# Interface variants of a minibinder against FeoA

The starting design is a 91-residue minibinder modelled against bacterial ferrous iron transport protein A (FeoA).

Target sequence: MKLSELSPGDRGIISEIGRLDLPQTVKRKLLSMGITPNTRFSLIRRAPLGSGLELDIRGSKLCMRRDLADIIEVEKAND

Starting design: SPSSSVFFFIYDILFDVYKKTAKKLKKKGLDADEAMDAIEDGLEKVSGEKSKAELAKAALKHLEENKPEYAKELAEELEEIIEEEEEKEES

Modelled complex:
């Protein structure tokens, strides 16, 4: 499922980003921000206008653009 | 943390410019990876905590000095980022 399909309070696991049709430079920046395969995260909130999402990854807050969250594959975590 | 904010601005600029220019670059026979690397090189020449506008200005200057064929195709998008951010700072 796409990261943008989660609801606030949901937890997820990043599936794979290497197959995304993005430049290597952009993928490298995602990795450096902690958006890596098998990384757990929590969706904290959606921006009021739907432009972005706030994530908690390893205790750090990360803002993600909605259009990027629409293409990132995740698995919903139930624990 | 301040370093998290700078990383966010760098990725935000790269992703935004890529989305808006990928088709144009391909049509012109330019390489999107080379374009993004050149923007990143410019962004990384700025030291300390900088605004998104300052980062975009550095990327544009770097492109104009080092990759003029890419600057020609990318400048409009970087200039839009600079204008939008400077308007926010004034309001």

Binder helix 1 lays Tyr11, Phe15 and Tyr18 across a nonpolar target surface that includes Leu22, Leu30, Met33 and Leu68, while its charged residues pair with target Arg65 and Asp67. Helix 2 runs along the target from Pro23 to Lys29.

All structures here are predictions, and every outcome reflects a model's scoring of them, not a measurement. Each mutant is built on and compared with the template, the best design so far.

## 1. Asp16Asn and Tyr18Phe

On binder helix 1, Asp16 forms a salt bridge with target Arg65. Tyr18 rests against target Leu22 and Pro23 and hydrogen-bonds to the backbone of target Asp21.

The mutant underperforms in silico. Its placement is uncertain, so new contacts cannot be assigned. Losing the charge, the hydroxyl or both may be responsible.

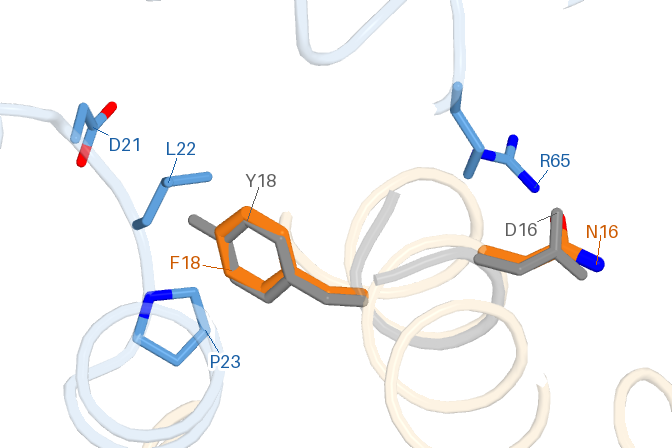
Asp16Asn and Tyr18Phe, with old side chains in gray, new ones in orange, and target Asp21, Leu22, Pro23 and Arg65 in blue. Here and below, any dashes link polar atoms that lie close in one sampled model; the discussion ignores those that don't recur across predictions.

## 2. Phe8Ile and Tyr18Glu

Binder Phe8, on helix 1, touches target Cys63, while Tyr18 covers target Leu22 and Pro23.

This pair is inferior by the score and yields no reliable pose. Both changes remove aromatic rings, and glutamate may also be repelled by target Asp21.

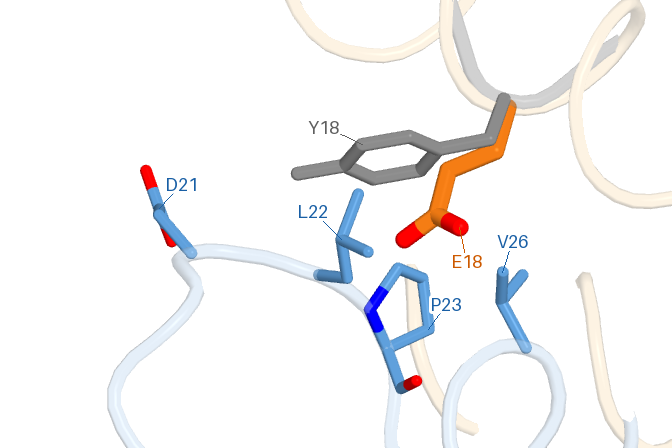
Tyr18Glu laid onto the template's pose, with target Asp21, Leu22, Pro23 and Val26.

## 3. Glu40Phe

Glu40, on binder helix 2, lies against target Thr25 and forms salt bridges with target Arg28 and Lys29.

The change is predicted to be damaging. The model cannot place the mutant with confidence, but a bulky, uncharged ring is probably a poor partner for this basic patch.

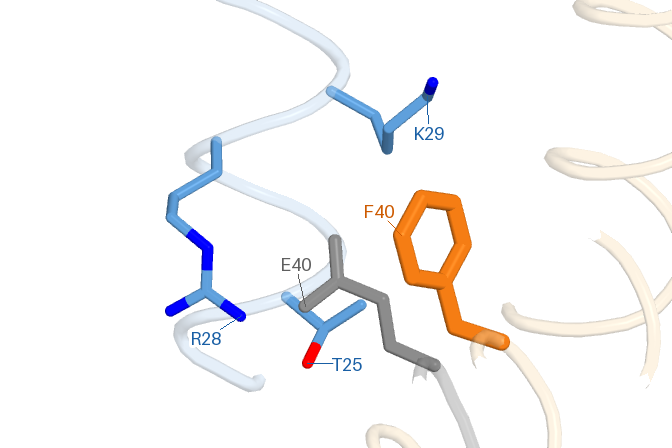
Glu40Phe beside target Thr25, Arg28 and Lys29.

## 4. Tyr11Gln and Asp37Gln

Binder Tyr11 contacts target Leu30, Met33 and Leu68 and hydrogen-bonds to the backbone of target Arg65. On helix 2, Asp37 hydrogen-bonds to target Thr25 and pairs with target Arg28.

Together the changes underperform in silico, leaving no dependable pose. A polar amide may suit the nonpolar patch poorly, and the longer, neutral residue at 37 may disturb the bonds there.

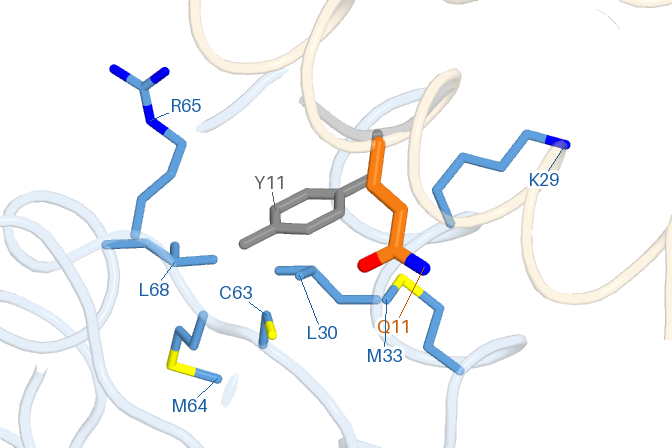
Tyr11Gln laid onto the template's pose, with target residues including Leu30, Met33, Arg65 and Leu68.

## 5. Ala32Arg and Asp37Asn

Both positions lie on binder helix 2. Ala32 has no steady contact with the target, while Asp37 engages target Thr25 and Arg28.

The mutant outperforms the starting design in silico and becomes the template. Arg32 reaches along target Asp21, Leu22 and Pro23, forming a salt bridge with Asp21 and a hydrogen bond to the Leu22 backbone. Asn37 gives up the salt bridge but hydrogen-bonds to both earlier partners.

Elsewhere, binder Tyr11 trades contact with target Leu30 for Arg65, Tyr18 loses its hydrogen bond, and Asp33 leaves target Pro23. Arginine's reach plausibly explains the gain, though neither change is tested alone.

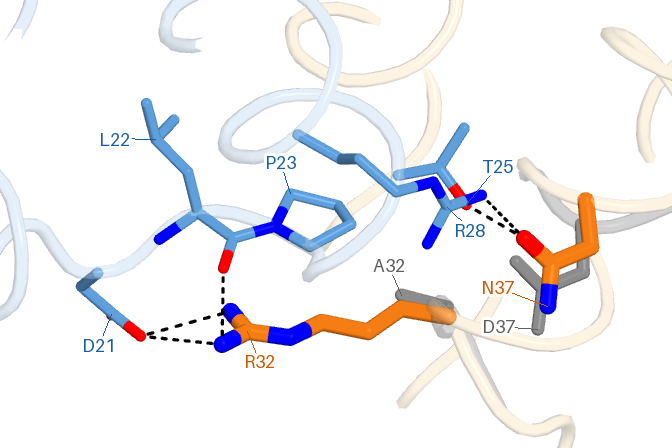
Ala32Arg and Asp37Asn with target Asp21, Leu22, Pro23, Thr25 and Arg28.

## 6. Phe15Ser

Binder Phe15 sits among target Leu22, Arg65, Asp67 and Leu68.

Serine is far inferior by the score, and no trustworthy pose emerges. Such a small, polar side chain probably leaves the space between the target leucines unfilled.

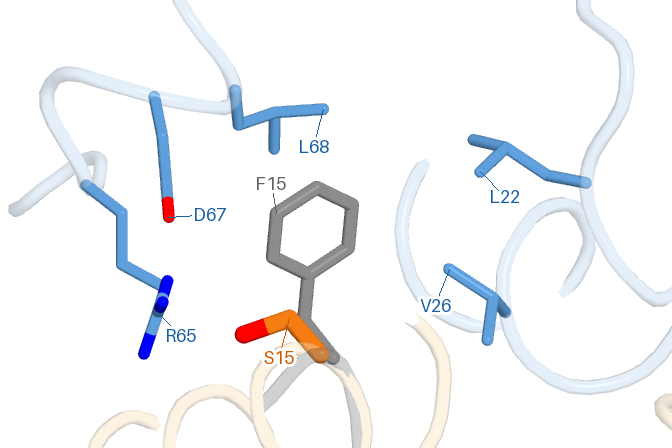
Phe15Ser laid onto the template's pose, with target Leu22, Val26, Arg65, Asp67 and Leu68.

## 7. Phe15Arg and Tyr18Val

These helix 1 rings both touch target Leu22, with Phe15 extending to target Leu68 and Tyr18 to target Pro23.

The combination is predicted to be severely damaging, and its contacts are unresolved. Arginine may put an unwelcome charge near target Arg65 and the leucines, while valine may be too short to replace tyrosine.

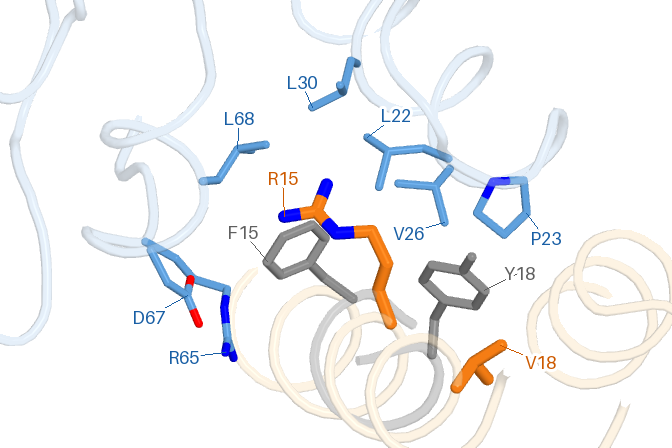
Phe15Arg and Tyr18Val laid onto the template's pose, with target residues including Leu22, Pro23, Arg65 and Leu68.

## 8. Glu40Ile

Binder Glu40 still touches target Thr25 and bridges to target Arg28 and Lys29.

Isoleucine underperforms by a wide margin in silico, with no reliable placement. Like phenylalanine, it offers the basic patch neither charge nor hydrogen bonds, a likely reason for the loss.

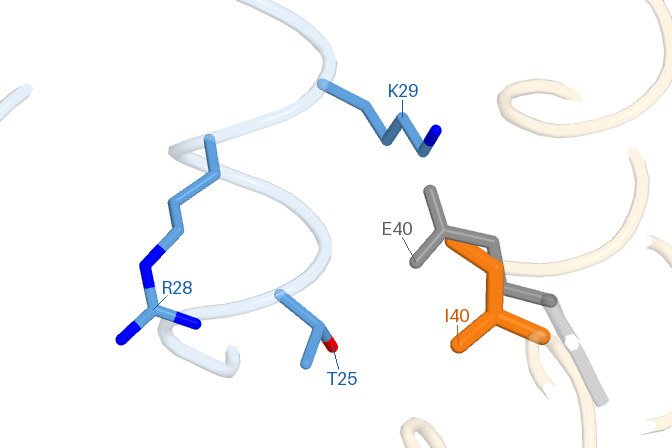
Glu40Ile beside target Thr25, Arg28 and Lys29.

## 9. Tyr18Met

In this template, binder Tyr18 leans on target Leu22 and Pro23.

Methionine is inferior by the score. It keeps those contacts, but binder Tyr11 loses its hydrogen bond to target Arg65, and Phe15 loses touch with target Leu22. A flexible chain may support neighboring contacts less well than a ring.

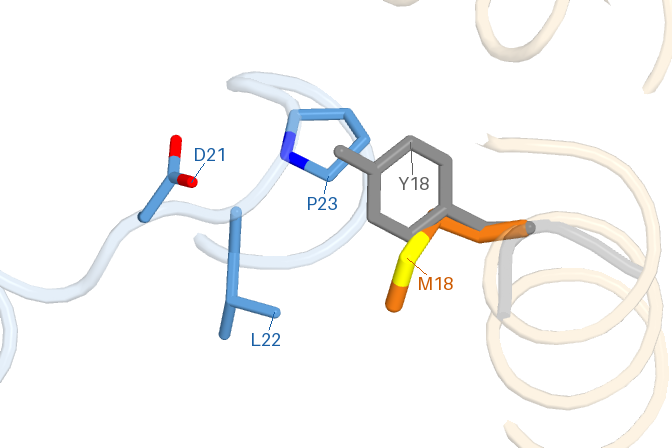
Tyr18Met with target Asp21, Leu22 and Pro23.

## 10. Phe15Glu

The ring of binder Phe15 spans target Leu22 and Leu68, alongside Arg65 and Asp67.

The model predicts a highly damaging change and settles on no clear pose. Burying a carboxylate between leucines is probably costly, especially next to the target's acidic Asp67.

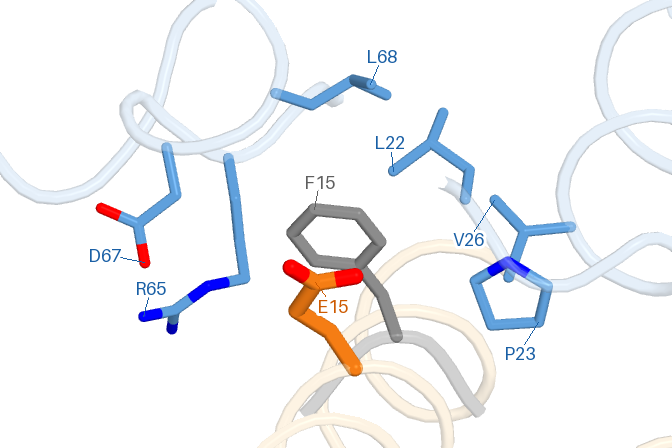
Phe15Glu with target residues including Leu22, Arg65, Asp67 and Leu68.

## 11. Tyr18Met and Met36Ser

Binder Tyr18 covers target Leu22 and Pro23, and Met36, on helix 2, meets target Pro23 and Thr25.

In silico, the mutant underperforms the template. Met18 retains only Pro23. Ser36 keeps both partners and hydrogen-bonds to target Thr25, while binder Asn37 exchanges its own bond to Thr25 for simple contact. Binder Arg32 also lies less closely against target Asp21. Tyr18Met is unfavorable alone, so the serine's contribution is unclear.

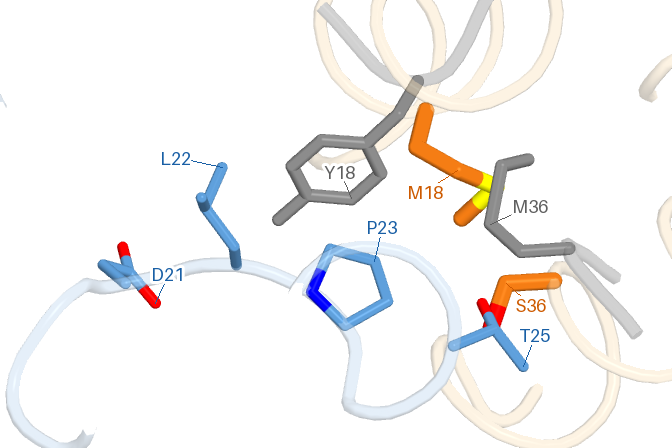
Tyr18Met and Met36Ser with target Asp21, Leu22, Pro23 and Thr25.

## 12. Tyr18Phe and Asn37Asp

Binder Tyr18 contacts target Leu22 and Pro23, and Asn37 hydrogen-bonds to target Thr25 and Arg28.

The pair is predicted to be tolerated, scoring about level with the template, which stays. Phe18 preserves the ring contacts, and Asp37 keeps the Thr25 bond while restoring the Arg28 salt bridge. Unless the effects cancel, neither the hydroxyl at 18 nor the charge at 37 seems to matter much here.

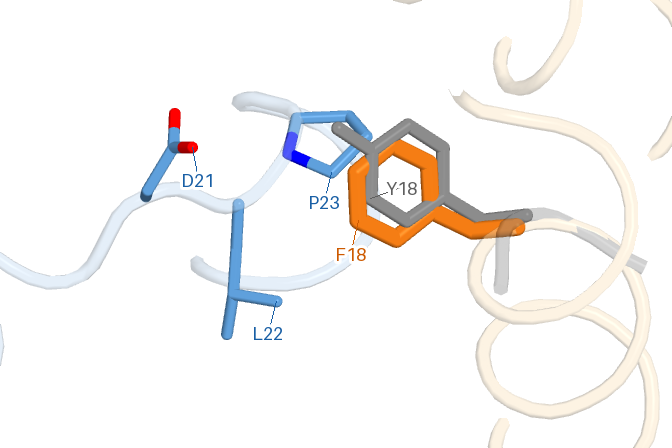
Tyr18Phe with target Asp21, Leu22 and Pro23.

## 13. Tyr11Leu

Tyr11, on binder helix 1, touches target Met33, Arg65 and Leu68 and hydrogen-bonds to the Arg65 backbone.

Leucine is far superior by the score, and this mutant becomes the template. Leu11 nestles against target Lys29, Leu30, Met33 and Leu68. Binder Asp12 gains a backbone hydrogen bond with target Arg65, although Arg32 loses some contact with target Asp21. A compact aliphatic side chain seems to fit this patch well enough to outweigh the lost tyrosine bond.

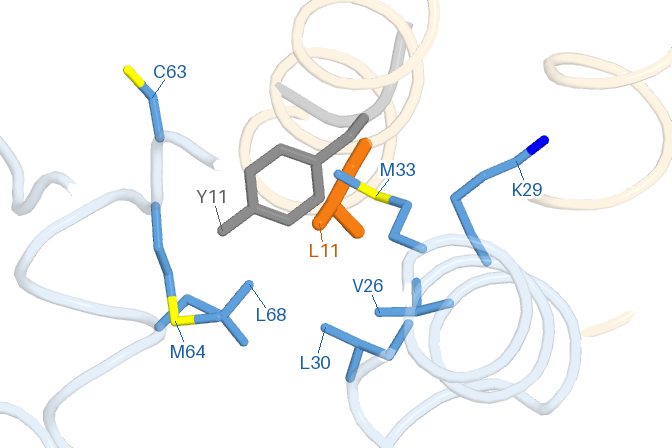
Tyr11Leu with target residues including Lys29, Leu30, Met33 and Leu68.

## 14. Lys19Tyr

Lys19, on binder helix 1, forms a salt bridge with target Asp67.

Tyrosine underperforms in silico. It only grazes Asp67, apparently offering little in return for the lost charge pair.

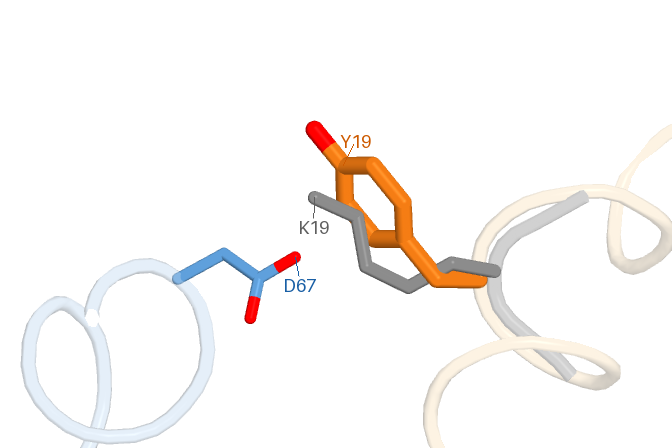
Lys19Tyr beside target Asp67.

## 15. Ser3Ile and Glu40His

Ser3, early in binder helix 1, makes no lasting target contact. Glu40 now touches target Thr25 and bridges only to target Lys29.

The outcome is neutral by the score, and the template is kept. Ile3 makes no lasting contact either. His40 retains Thr25 without the salt bridge, and binder Glu44 also loses its bridge to Lys29. These contacts do not explain the tolerance, though histidine's polarity may help.

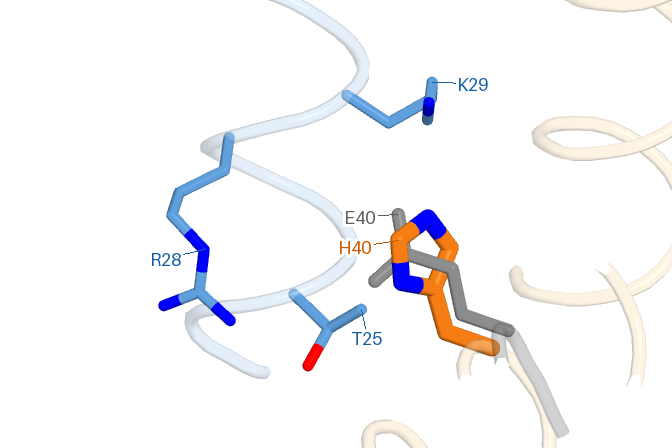
Glu40His beside target Thr25, Arg28 and Lys29.

## 16. Phe7Ala and Glu40Asp

Phe7, on binder helix 1, only brushes target Met33, while Glu40 engages target Thr25 and Lys29.

The combination is predicted to be advantageous and becomes the template. Ala7 sits against Met33, Asp40 keeps the Thr25 contact and Lys29 salt bridge, and binder Arg32 regains close contact with target Asp21. Smaller side chains may let the helices seat better, but neither change can be credited alone.

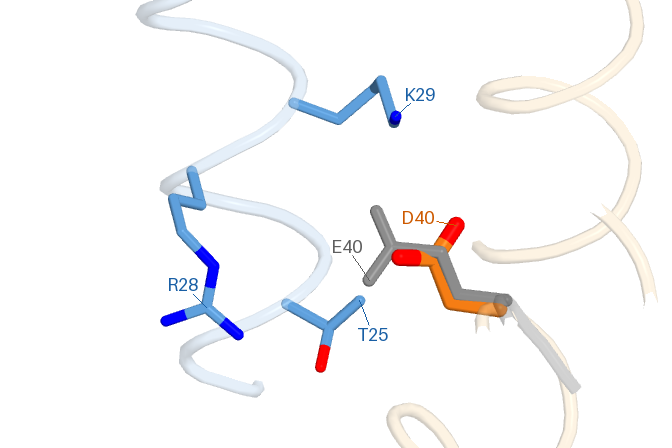
Glu40Asp beside target Thr25, Arg28 and Lys29.

## The final design and the target's preferences

Mutant 16 is the best overall, carrying Phe7Ala, Tyr11Leu, Ala32Arg, Asp37Asn and Glu40Asp. It far outperforms the starting design in silico, and its interface is predicted with confidence.

Final sequence: SPSSSVAFFILDILFDVYKKTAKKLKKKGLDRDEAMNAIDDGLEKVSGEKSKAELAKAALKHLEENKPEYAKELAEELEEIIEEEEEKEES

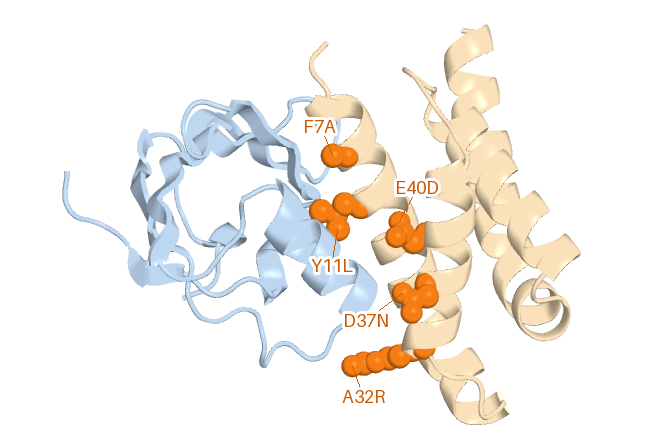
The final complex, with the target pale blue, the binder pale orange and side chains that differ from the start as orange spheres.

On binder helix 1, the predictions favor a nonpolar center: leucine at 11 against target Leu30, Met33 and Leu68, phenylalanine at 15 between target Leu22 and Leu68, and an aromatic ring at 18 over target Leu22 and Pro23. Complementary charges border it, with binder Asp12 and Asp16 facing target Arg65, and Lys19 facing target Asp67.

On helix 2, the favored design places arginine at 32 toward target Asp21 and methionine at 36 against target Pro23 and Thr25. Asparagine or aspartate appears to suit 37, facing target Thr25 and Arg28. Position 40 seems to need a polar residue near target Lys29, with aspartate scoring best in combination with alanine at 7.

The predictions argue most strongly against small polar or charged residues at 15 and nonpolar ones at 40. They also disfavor losing the ring at 18, replacing Lys19 with tyrosine, or keeping a bulky tyrosine at 11.